Antibody Fv design against the Toprim domain of RecR

The target was the Toprim domain of recombination protein RecR from Levilactobacillus brevis. The site covered two helices, the loops following them and the start of a strand, a surface that mixed hydrophobic side chains with polar and basic ones.

Target sequence: THVLVVEQPKDIMVMEKMKEYHGLYHVLHGVMSPIEGKGPEDLNIASLINRLQQNPNIKEVIIATNATPEGEATAMYLSRLIKPAGIKVTRLAHGLS

Starting Fv: VH: QVQLQESGPGLVAPSQSLSITCTVSGFSLTDYLVNWVRQPPGKGLEWLGMIEDDGDTSYNSALKSRLSISKDNSKSQVFLKMNSLHTDDTARYYCARPESPSKRYWGQGTTLTVSS VL: DIVLTQSPASLSASVGETVTITCRASGNNIYWLAWYQQKQGKSPQLLVYSASHLADGVPSRFSGSGSGTQYSLKINSLQPEDFGSYYCQHVFLGILTFGGGTKLEIK

Here is the predicted structure of the unmutated complex.
């Protein structure tokens, strides 16, 4: 089972229109941003981790944050947080933007 | 079946360098990270470092200046190098990877003795 | 770096007793707390992942609990095969840490 991580709820609609993805979604509701004072605790990251802890059938997380400095930083943080648990983490090529 | 197997020199003199190889089968190194862990005789487990599927590495901060982890994905091998060996480096060395949150795979380990 | 302090370092108990081993973290961000069992001469074996979930094939007499900086492994009704060493382990942002270990011996 896969989880696709997106920045905003509207990104789900973009992915659904392409009809290439048939798994679960998780919405972060933003990205890490030093300029806006947003760190990991301001995003739905703790809920993502809890979801992964409760659902060992989730074998892969696909990160689809936008191809911006903030989106890439968020993707890197999530990757480092999740991979050590034995969950495959992949990066969608430059997000949905 | 997933397997990991460590191989190394067994006995090495102090101040020399160590190279241990972890040979894996049943999975691709492009999909999973691999950890290195050691255990001195009669003592606890000590994490040495890891190499991620994309080749990025992390190391135990106390040992970082002496360690290097690399891999060859096409040969299904992960390499641990350690420089400037001390007798305190005598231990059983393991490679390990997670499959999922509920499973972990460990090699049998290989013993290194550092002695003059 | 986060330090994991296990207590006790060693413990003697009889078959049939219930024991609890603790693991205290020096800081926050404990997301992937695991417990391992290691018998003499063998590789470590996963018992508990994500603080409270039993790994496949682990008897229900084992249980993990805790959150924040305090975690416990409880073994109800000890069996002869439960004697050995136990380690807690966590990982955060690519850095993995083991506790110092608890040796569980037959009384």
């Amino acid at each position: 089972t896969h989880v696709l991580v997106v920045e905003q709820p509207k990104d789900i609609m973009v992915m659904e229109k392409m009809k290439e993805y048939h798994g679960l979604y998780h919405v972060l509701h933003g990205v890490m941003s030093p300029i806006e004072g947003k760190g990991p605790e301001d995003l739905n990251i703790a809920s993502l981790i809890n979801r992964l802890q409760q659902n060992p059938n989730i074998k892969e997380v696909i990160i689809a944050t936008n191809a911006t400095p903030e989106g890439e930083a968020t993707a890197m943080y999530l990757s480092r947080l999740i991979k050590p648990a034995g969950i495959k983490v992949t990066r969608l090529a430059h997000g949905l933007s | 079946q997933v397997q990991l197997q460590e191989s190394g020199p067994g006995l090495v003199a102090p101040s020399q360098s160590l190279s241990i190889t972890c040979t894996v089968s049943g999975f691709s190194l492009t999909d999973y990270l691999v950890n290195w862990v050691r255990q001195p005789p009669g003592k606890g487990l000590e994490w040495l470092g890891m190499i991620e599927d994309d080749g990025d590495t992390s190391y135990n901060s106390a040992l970082k200046s002496r360690l290097s982890i690399s891999k060859d994905n096409s040969k299904s091998q992960v390499f641990l190098k350690m420089n400037s060996l001390h007798t305190d480096d005598t231990a059983r060395y393991y490679c390990a990877r997670p499959e999922s949150p509920s499973k972990r795979y460990w090699g049998q380990g290989t013993t290194l003795t550092v002695s003059s | 770096d986060i330090v994991l302090t296990q207590s006790p370092a060693s413990l003697s108990a009889s078959v049939g007793e219930t024991v609890t081993i603790t693991c205290r973290a020096s800081g926050n961000n404990i997301y992937w707390l695991a417990w391992y069992q290691q018998k003499q001469g063998k590789s470590p074996q996963l018992l508990v992942y994500s603080a409270s979930h039993l790994a496949d094939g682990v008897p229900s007499r084992f249980s993990g609990s805790g959150s924040g900086t305090q975690y416990s492994l409880k073994i109800n009704s000890l069996q002869p095969e439960d004697f050995g060493s136990y380690y807690c382990q966590h990982v955060f942002l690519g850095i993995l840490t083991f506790g110092g270990g608890t040796k569980l011996e037959i009384k």

Nothing was tested at the bench, so all structures and binding effects here are computed predictions. Numbering runs sequentially along each chain shown and follows no antibody scheme. Binder residues are marked heavy or light, and all others belong to the target. Each variant was compared with the parent sequence, meaning the best design up to that point.

The first variant combined heavy Glu99Pro with light Ser50Pro. The glutamate had only grazed target Gly86, while the serine rested against Gln53. Predicted affinity decreased, and neither substitution was kept. Light Pro50 still lay against Gln53, heavy Pro99 brushed Ala85 and Gly86, and some packing was added elsewhere, so the contacts did not explain the loss. Proline restricts the backbone and lacks an amide hydrogen, which may have suited one or both loops poorly.

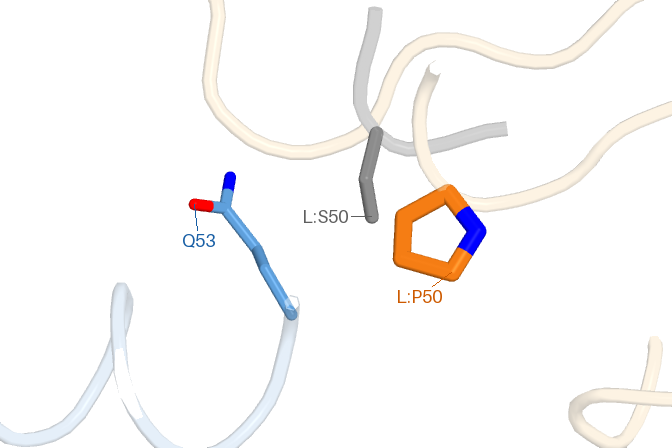
Light Ser50Pro beside target Gln53, with the old side chain in gray, the new one in orange and the target in blue. Here and below, any dashes link polar atoms that lie close in one sampled model; the text follows the consensus of the predictions, so the two can differ.

Light Phe92Val replaced a CDR-L3 ring that sat against target Leu81. Computed binding stayed about level, and the parent sequence was retained. The valine made no lasting contact, and light Trp32 reached Ile87 and took over from light Tyr31 in making a backbone hydrogen bond to Gln53. These adjustments may have offset the missing ring.

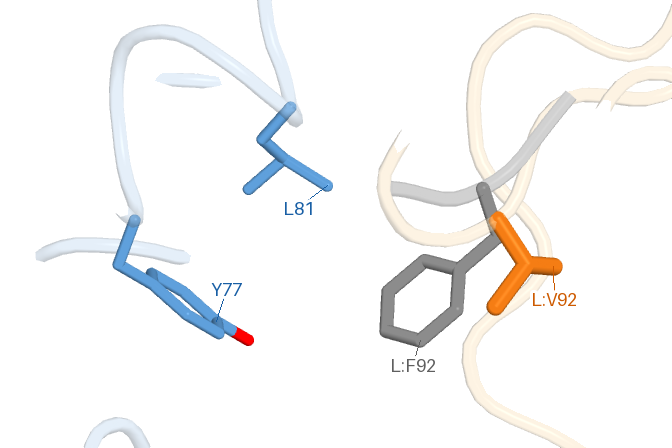
Light Phe92Val with target Tyr77 and Leu81.

Heavy Asp31Tyr and heavy Asp53Ser changed aspartates that formed salt bridges with target Lys88 and Lys83, respectively. Computed binding went down, and the pair was dropped. The tyrosine lay along Lys88, the serine scarcely reached Lys83, and heavy Leu33 came away from Pro84. Lost charge pairing with the lysines was the likely cause, although the cost could not be assigned to either substitution.

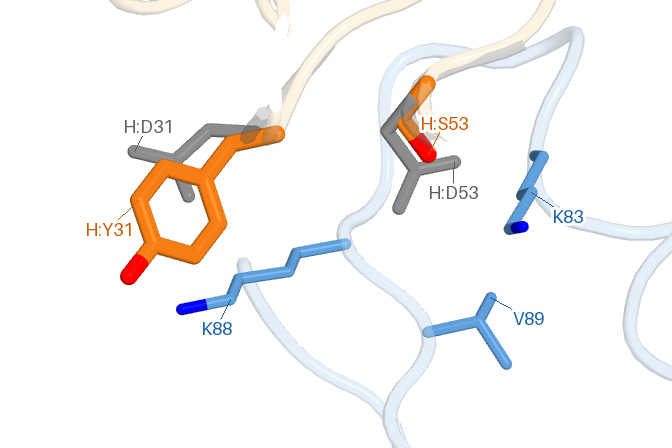
Heavy Asp53Ser and heavy Asp31Tyr with target Lys83, Lys88 and Val89.

Heavy Asp31Gln was paired with light Trp32Asn. The aspartate had bridged to target Lys88, and the CDR-L1 tryptophan had covered Ile49, Gln53 and Ala85 while hydrogen bonding to the Leu81 backbone. Predicted affinity decreased sharply, and the variant was discarded. The Fv could not be placed reliably, leaving no new contacts to inspect. Asparagine cannot fill the space of an indole and glutamine carries no charge, so either change could have contributed.

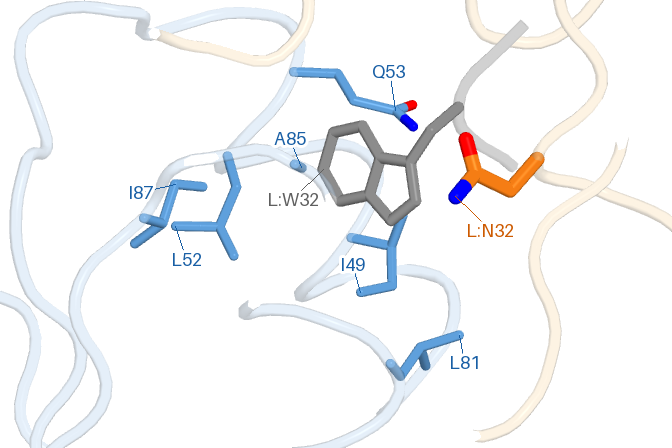
Light Trp32Asn with target Ile49, Leu52, Gln53, Leu81, Ala85 and Ile87.

Heavy Leu33Phe and heavy Pro101Gly altered a leucine lying against target Lys83 and Pro84 and a CDR-H3 proline lying against Ile87. Computed binding went down steeply, so the parent sequence stood. Again no dependable bound arrangement emerged. Glycine may have loosened the loop and given up its hydrophobic contact, but the effect of the larger ring was not separated from this.

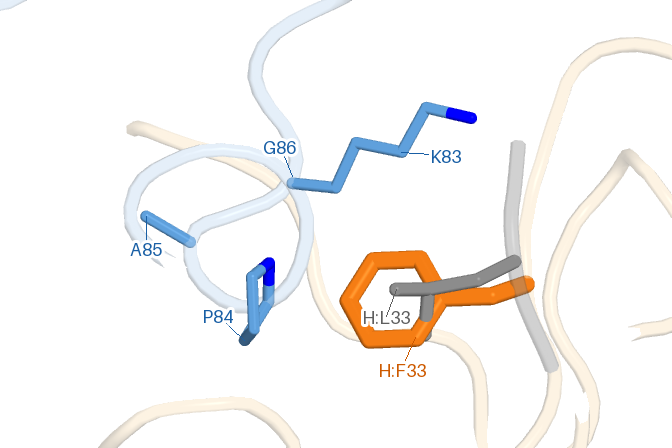
Heavy Leu33Phe with target Lys83, Pro84, Ala85 and Gly86.

Light His53Ala shortened a CDR-L2 side chain that hydrogen bonded to the backbone of target Gln53. Predicted affinity was essentially unchanged, and the histidine stayed. Alanine had no regular contact with the target, suggesting that this hydrogen bond added little while the surrounding interface was intact.

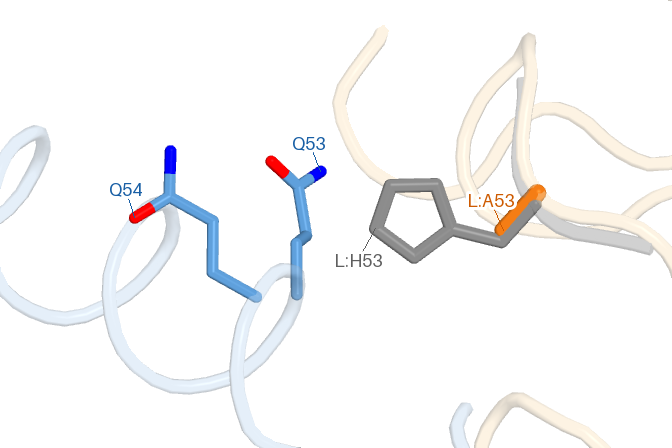
Light His53Ala with target Gln53 and Gln54.

Heavy Glu99Gln was combined with light Phe92Val, at positions that had skimmed target Gly86 and pressed against Leu81, respectively. There was no appreciable change in computed binding, and neither was adopted. The glutamine stayed at the edge of Gly86, while light Val92 and light Leu93 both lacked packing with Leu81. Heavy Pro98 gained contact with Pro84. The phenylalanine again appeared dispensable, as did the charge at heavy position 99.

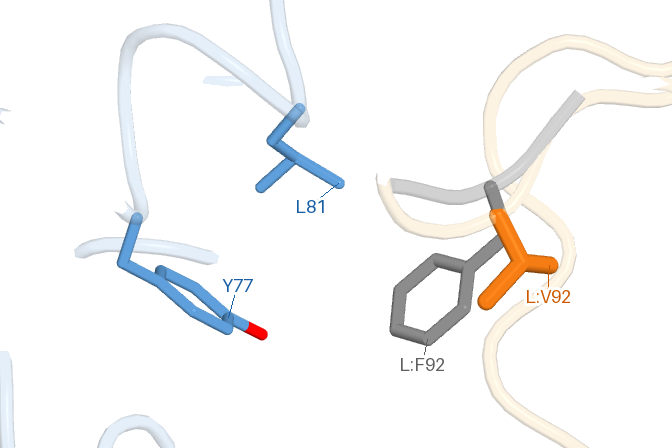
Light Phe92Val near target Tyr77 and Leu81.

Heavy Glu99Ile put a branched hydrophobic side chain in place of the glutamate bordering target Gly86. Predicted affinity held steady, and the substitution was not carried forward. Isoleucine made the same marginal contact, probably because this position offered it too little target surface to cover.

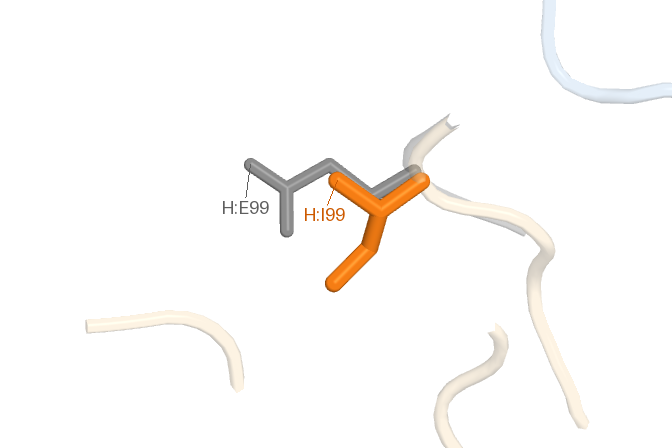
Heavy Glu99Ile, with no target residue close enough to be drawn.

Heavy Asp56Glu lengthened an acidic CDR-H2 residue that had no consistent target partner. Computed binding remained about the same, leaving the parent sequence in place. The glutamate just reached target Arg80. The charges were complementary, but no salt bridge formed, which may be why the extra length brought nothing.

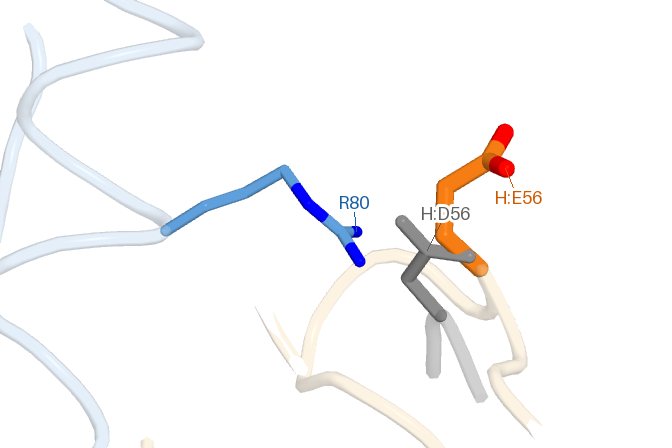
Heavy Asp56Glu with target Arg80.

Heavy Leu33Tyr introduced an aromatic ring where leucine met target Lys83 and Pro84. Predicted affinity hardly moved, and leucine was retained. Tyrosine packed against the same residues, so the position evidently had room for a ring. This made heavy Pro101Gly the likelier cause of the earlier loss alongside heavy Leu33Phe, though neither of those was tried alone.

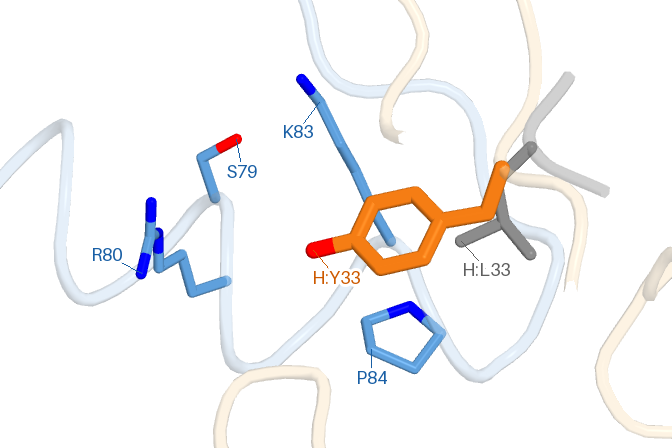
Heavy Leu33Tyr with target Ser79, Arg80, Lys83 and Pro84.

Light Trp32Val and light His53Ser replaced the tryptophan spanning target Ile49, Gln53, Leu81 and Ala85 and the histidine bonded to the Gln53 backbone. The result was a large decrease in predicted affinity, and both were dropped. No trustworthy model of the complex was obtained. Shrinking both side chains may have left the light chain too little hold around Gln53.

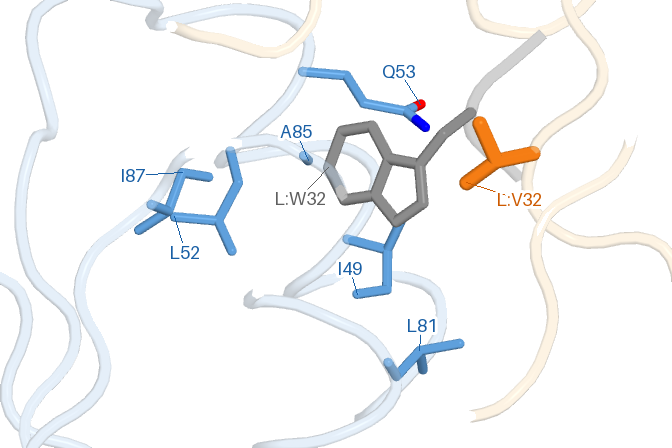
Light Trp32Val with target Ile49, Leu52, Gln53, Leu81, Ala85 and Ile87.

Light Trp32Val was then made alone, exchanging the indole that lay across both target helices and bonded to the Leu81 backbone. Computed binding went down, though less than in the double variant, and tryptophan was kept. Valine only brushed Ile49 and Gln53, and its side chain could donate no hydrogen bond. Light Tyr31 also lost its Ile49 packing and its bond to Gln53, and light Phe92 left Leu81. New contacts with Gln53 from light Tyr49 and light Ser50 did not make up the difference. The tryptophan therefore seemed to position its neighbours as well as fill space. The larger loss with light His53Ser suggested that the histidine might matter more once the indole was gone.

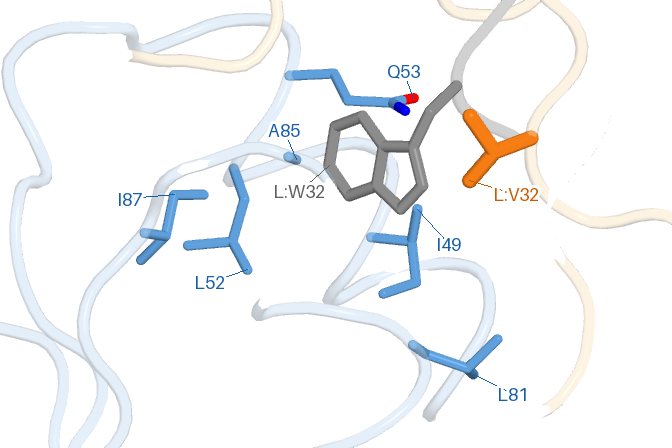
Light Trp32Val and the surrounding target residues, including Ile49, Gln53, Leu81 and Ala85.

Light Tyr49Leu and light Ser50Asn changed a framework tyrosine at the fringe of target Pro56 and the adjacent serine resting on Gln53. Predicted affinity was comparable to that of the parent sequence, which was retained. The leucine made no stable contact, while the asparagine kept the Gln53 packing and added a hydrogen bond to its backbone. Among other shifts, heavy Pro101 moved from Ile87 to Pro56. Small gains and losses may have cancelled.

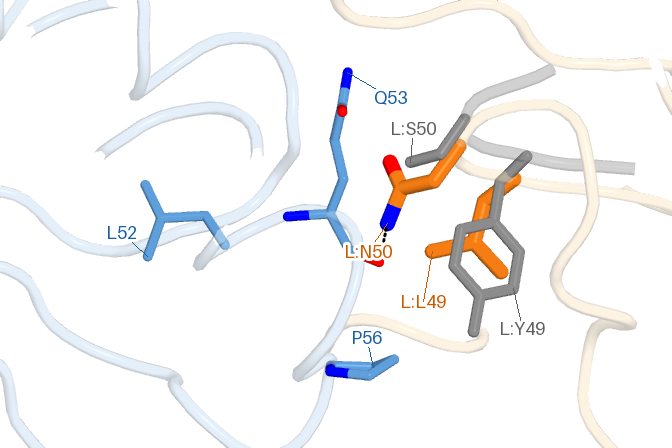
Light Ser50Asn and light Tyr49Leu with target Leu52, Gln53 and Pro56.

Light Asn29Asp added a negative charge at a CDR-L1 position with no persistent target contact. It left computed binding much as it was and was not kept. The aspartate also found no partner, and was probably too far from the target's basic residues to matter.

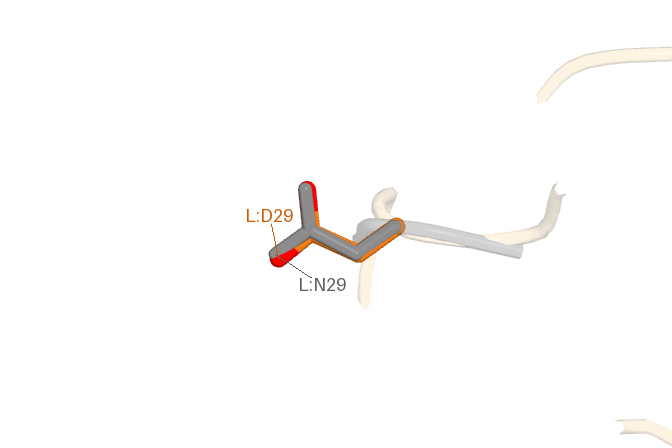
Light Asn29Asp, with no target residue near enough to be shown.

Heavy Pro98Asn came with light Tyr49Asn. The proline had sat against target Gly86, and the tyrosine had lightly touched Pro56. Predicted affinity showed no clear change, so the parent sequence continued. Heavy Asn98 hydrogen bonded to the Pro84 backbone, and heavy Ser100 formed a backbone bond with Ala85 and packed against Ile87. Meanwhile heavy Pro101 traded Ile87 for Pro56, light Leu93 lost Leu81, and light Asn49 had no regular partner. New hydrogen bonds must repay the cost of displacing water, which may explain why the rearrangement brought no net gain.

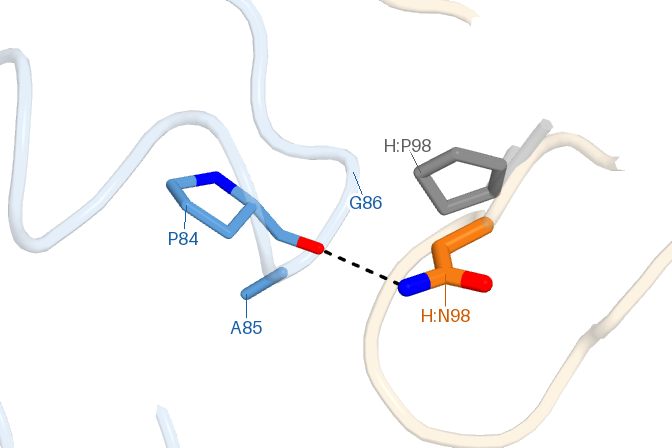
Heavy Pro98Asn with target Pro84, Ala85 and Gly86.

Heavy Arg104Glu reversed the charge of a CDR-H3 residue that had only glancing contact with target Ala85. Predicted affinity increased, and this variant became the parent sequence. The glutamate made no sustained contact, and packing against Pro84 passed from heavy Leu33 to heavy Met50. Direct contacts thus offered little explanation. Exchanging a positive charge for a negative one plausibly improved longer-range attraction to a site bearing Arg80, Lys83 and Lys88, though a change in how the loop sat was also possible.

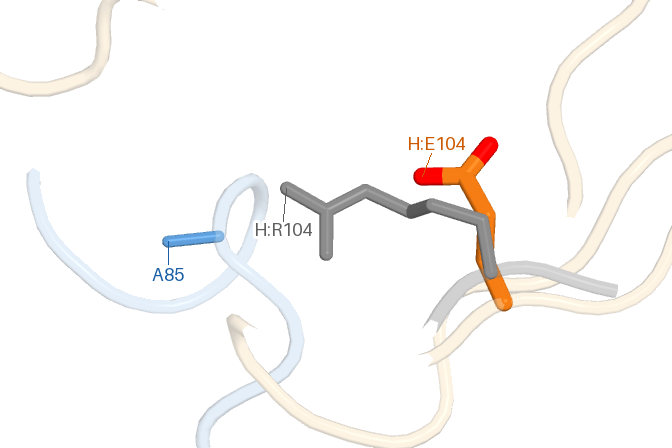
Heavy Arg104Glu with target Ala85.

On that background, heavy Asp54Glu was combined with light Leu33Phe. The aspartate had formed a salt bridge with target Lys83, and the leucine had not steadily touched the target. Computed binding went up, and both substitutions were carried forward. The glutamate preserved the salt bridge, the phenylalanine stayed off the target, and light Tyr31 gained packing against Ala46. The longer acid may have met Lys83 more comfortably, or the ring may have adjusted CDR-L1 from behind. Neither was tested separately.

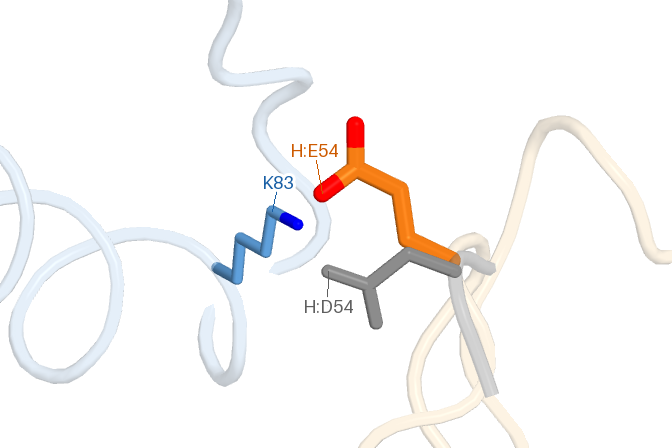
Heavy Asp54Glu with target Lys83.

The best design overall carried heavy Asp54Glu, heavy Arg104Glu and light Leu33Phe. Its computed binding was far above that of the starting Fv, and its interface was predicted with moderate confidence. In that model, light Leu93 and light Gly94 made backbone hydrogen bonds with target Arg80, light His53 bonded to Gln54, and the salt bridge from heavy Asp31 to Lys88 no longer appeared.

Final Fv: VH: QVQLQESGPGLVAPSQSLSITCTVSGFSLTDYLVNWVRQPPGKGLEWLGMIEDEGDTSYNSALKSRLSISKDNSKSQVFLKMNSLHTDDTARYYCARPESPSKEYWGQGTTLTVSS VL: DIVLTQSPASLSASVGETVTITCRASGNNIYWFAWYQQKQGKSPQLLVYSASHLADGVPSRFSGSGSGTQYSLKINSLQPEDFGSYYCQHVFLGILTFGGGTKLEIK

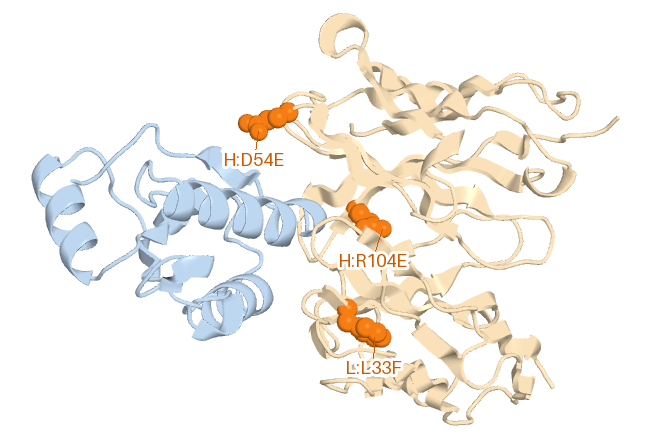
The whole final complex, with the target in pale blue, the binder in pale orange and the side chains that differ from the start as orange spheres.

Overall, the predictions favored a binder with aromatic packing over the target helices and acidic side chains facing the basic residues. Light position 32 called for tryptophan, whose broad ring covered Ile49, Gln53 and Ala85 and donated a hydrogen bond to the Leu81 backbone, with light Tyr31 and light Leu93 extending the packing. The favored heavy chain had carboxylates at positions 52 to 54 around target Lys83, glutamate in place of arginine at heavy 104 and, less certainly, proline at heavy 101. Glutamate at heavy 54 and phenylalanine at light 33 were supported only as a pair.

Heavy position 33 accepted tyrosine, heavy 99 glutamine or isoleucine, light 53 alanine and light 92 valine, all without predicted benefit, and extra hydrogen bonds did not by themselves raise computed binding. The clearest thing to avoid was a small side chain at light 32. On evidence from paired substitutions, the predictions also argued against neutralizing the acids facing the target lysines, placing glycine at heavy 101, and introducing prolines at heavy 99 and light 50.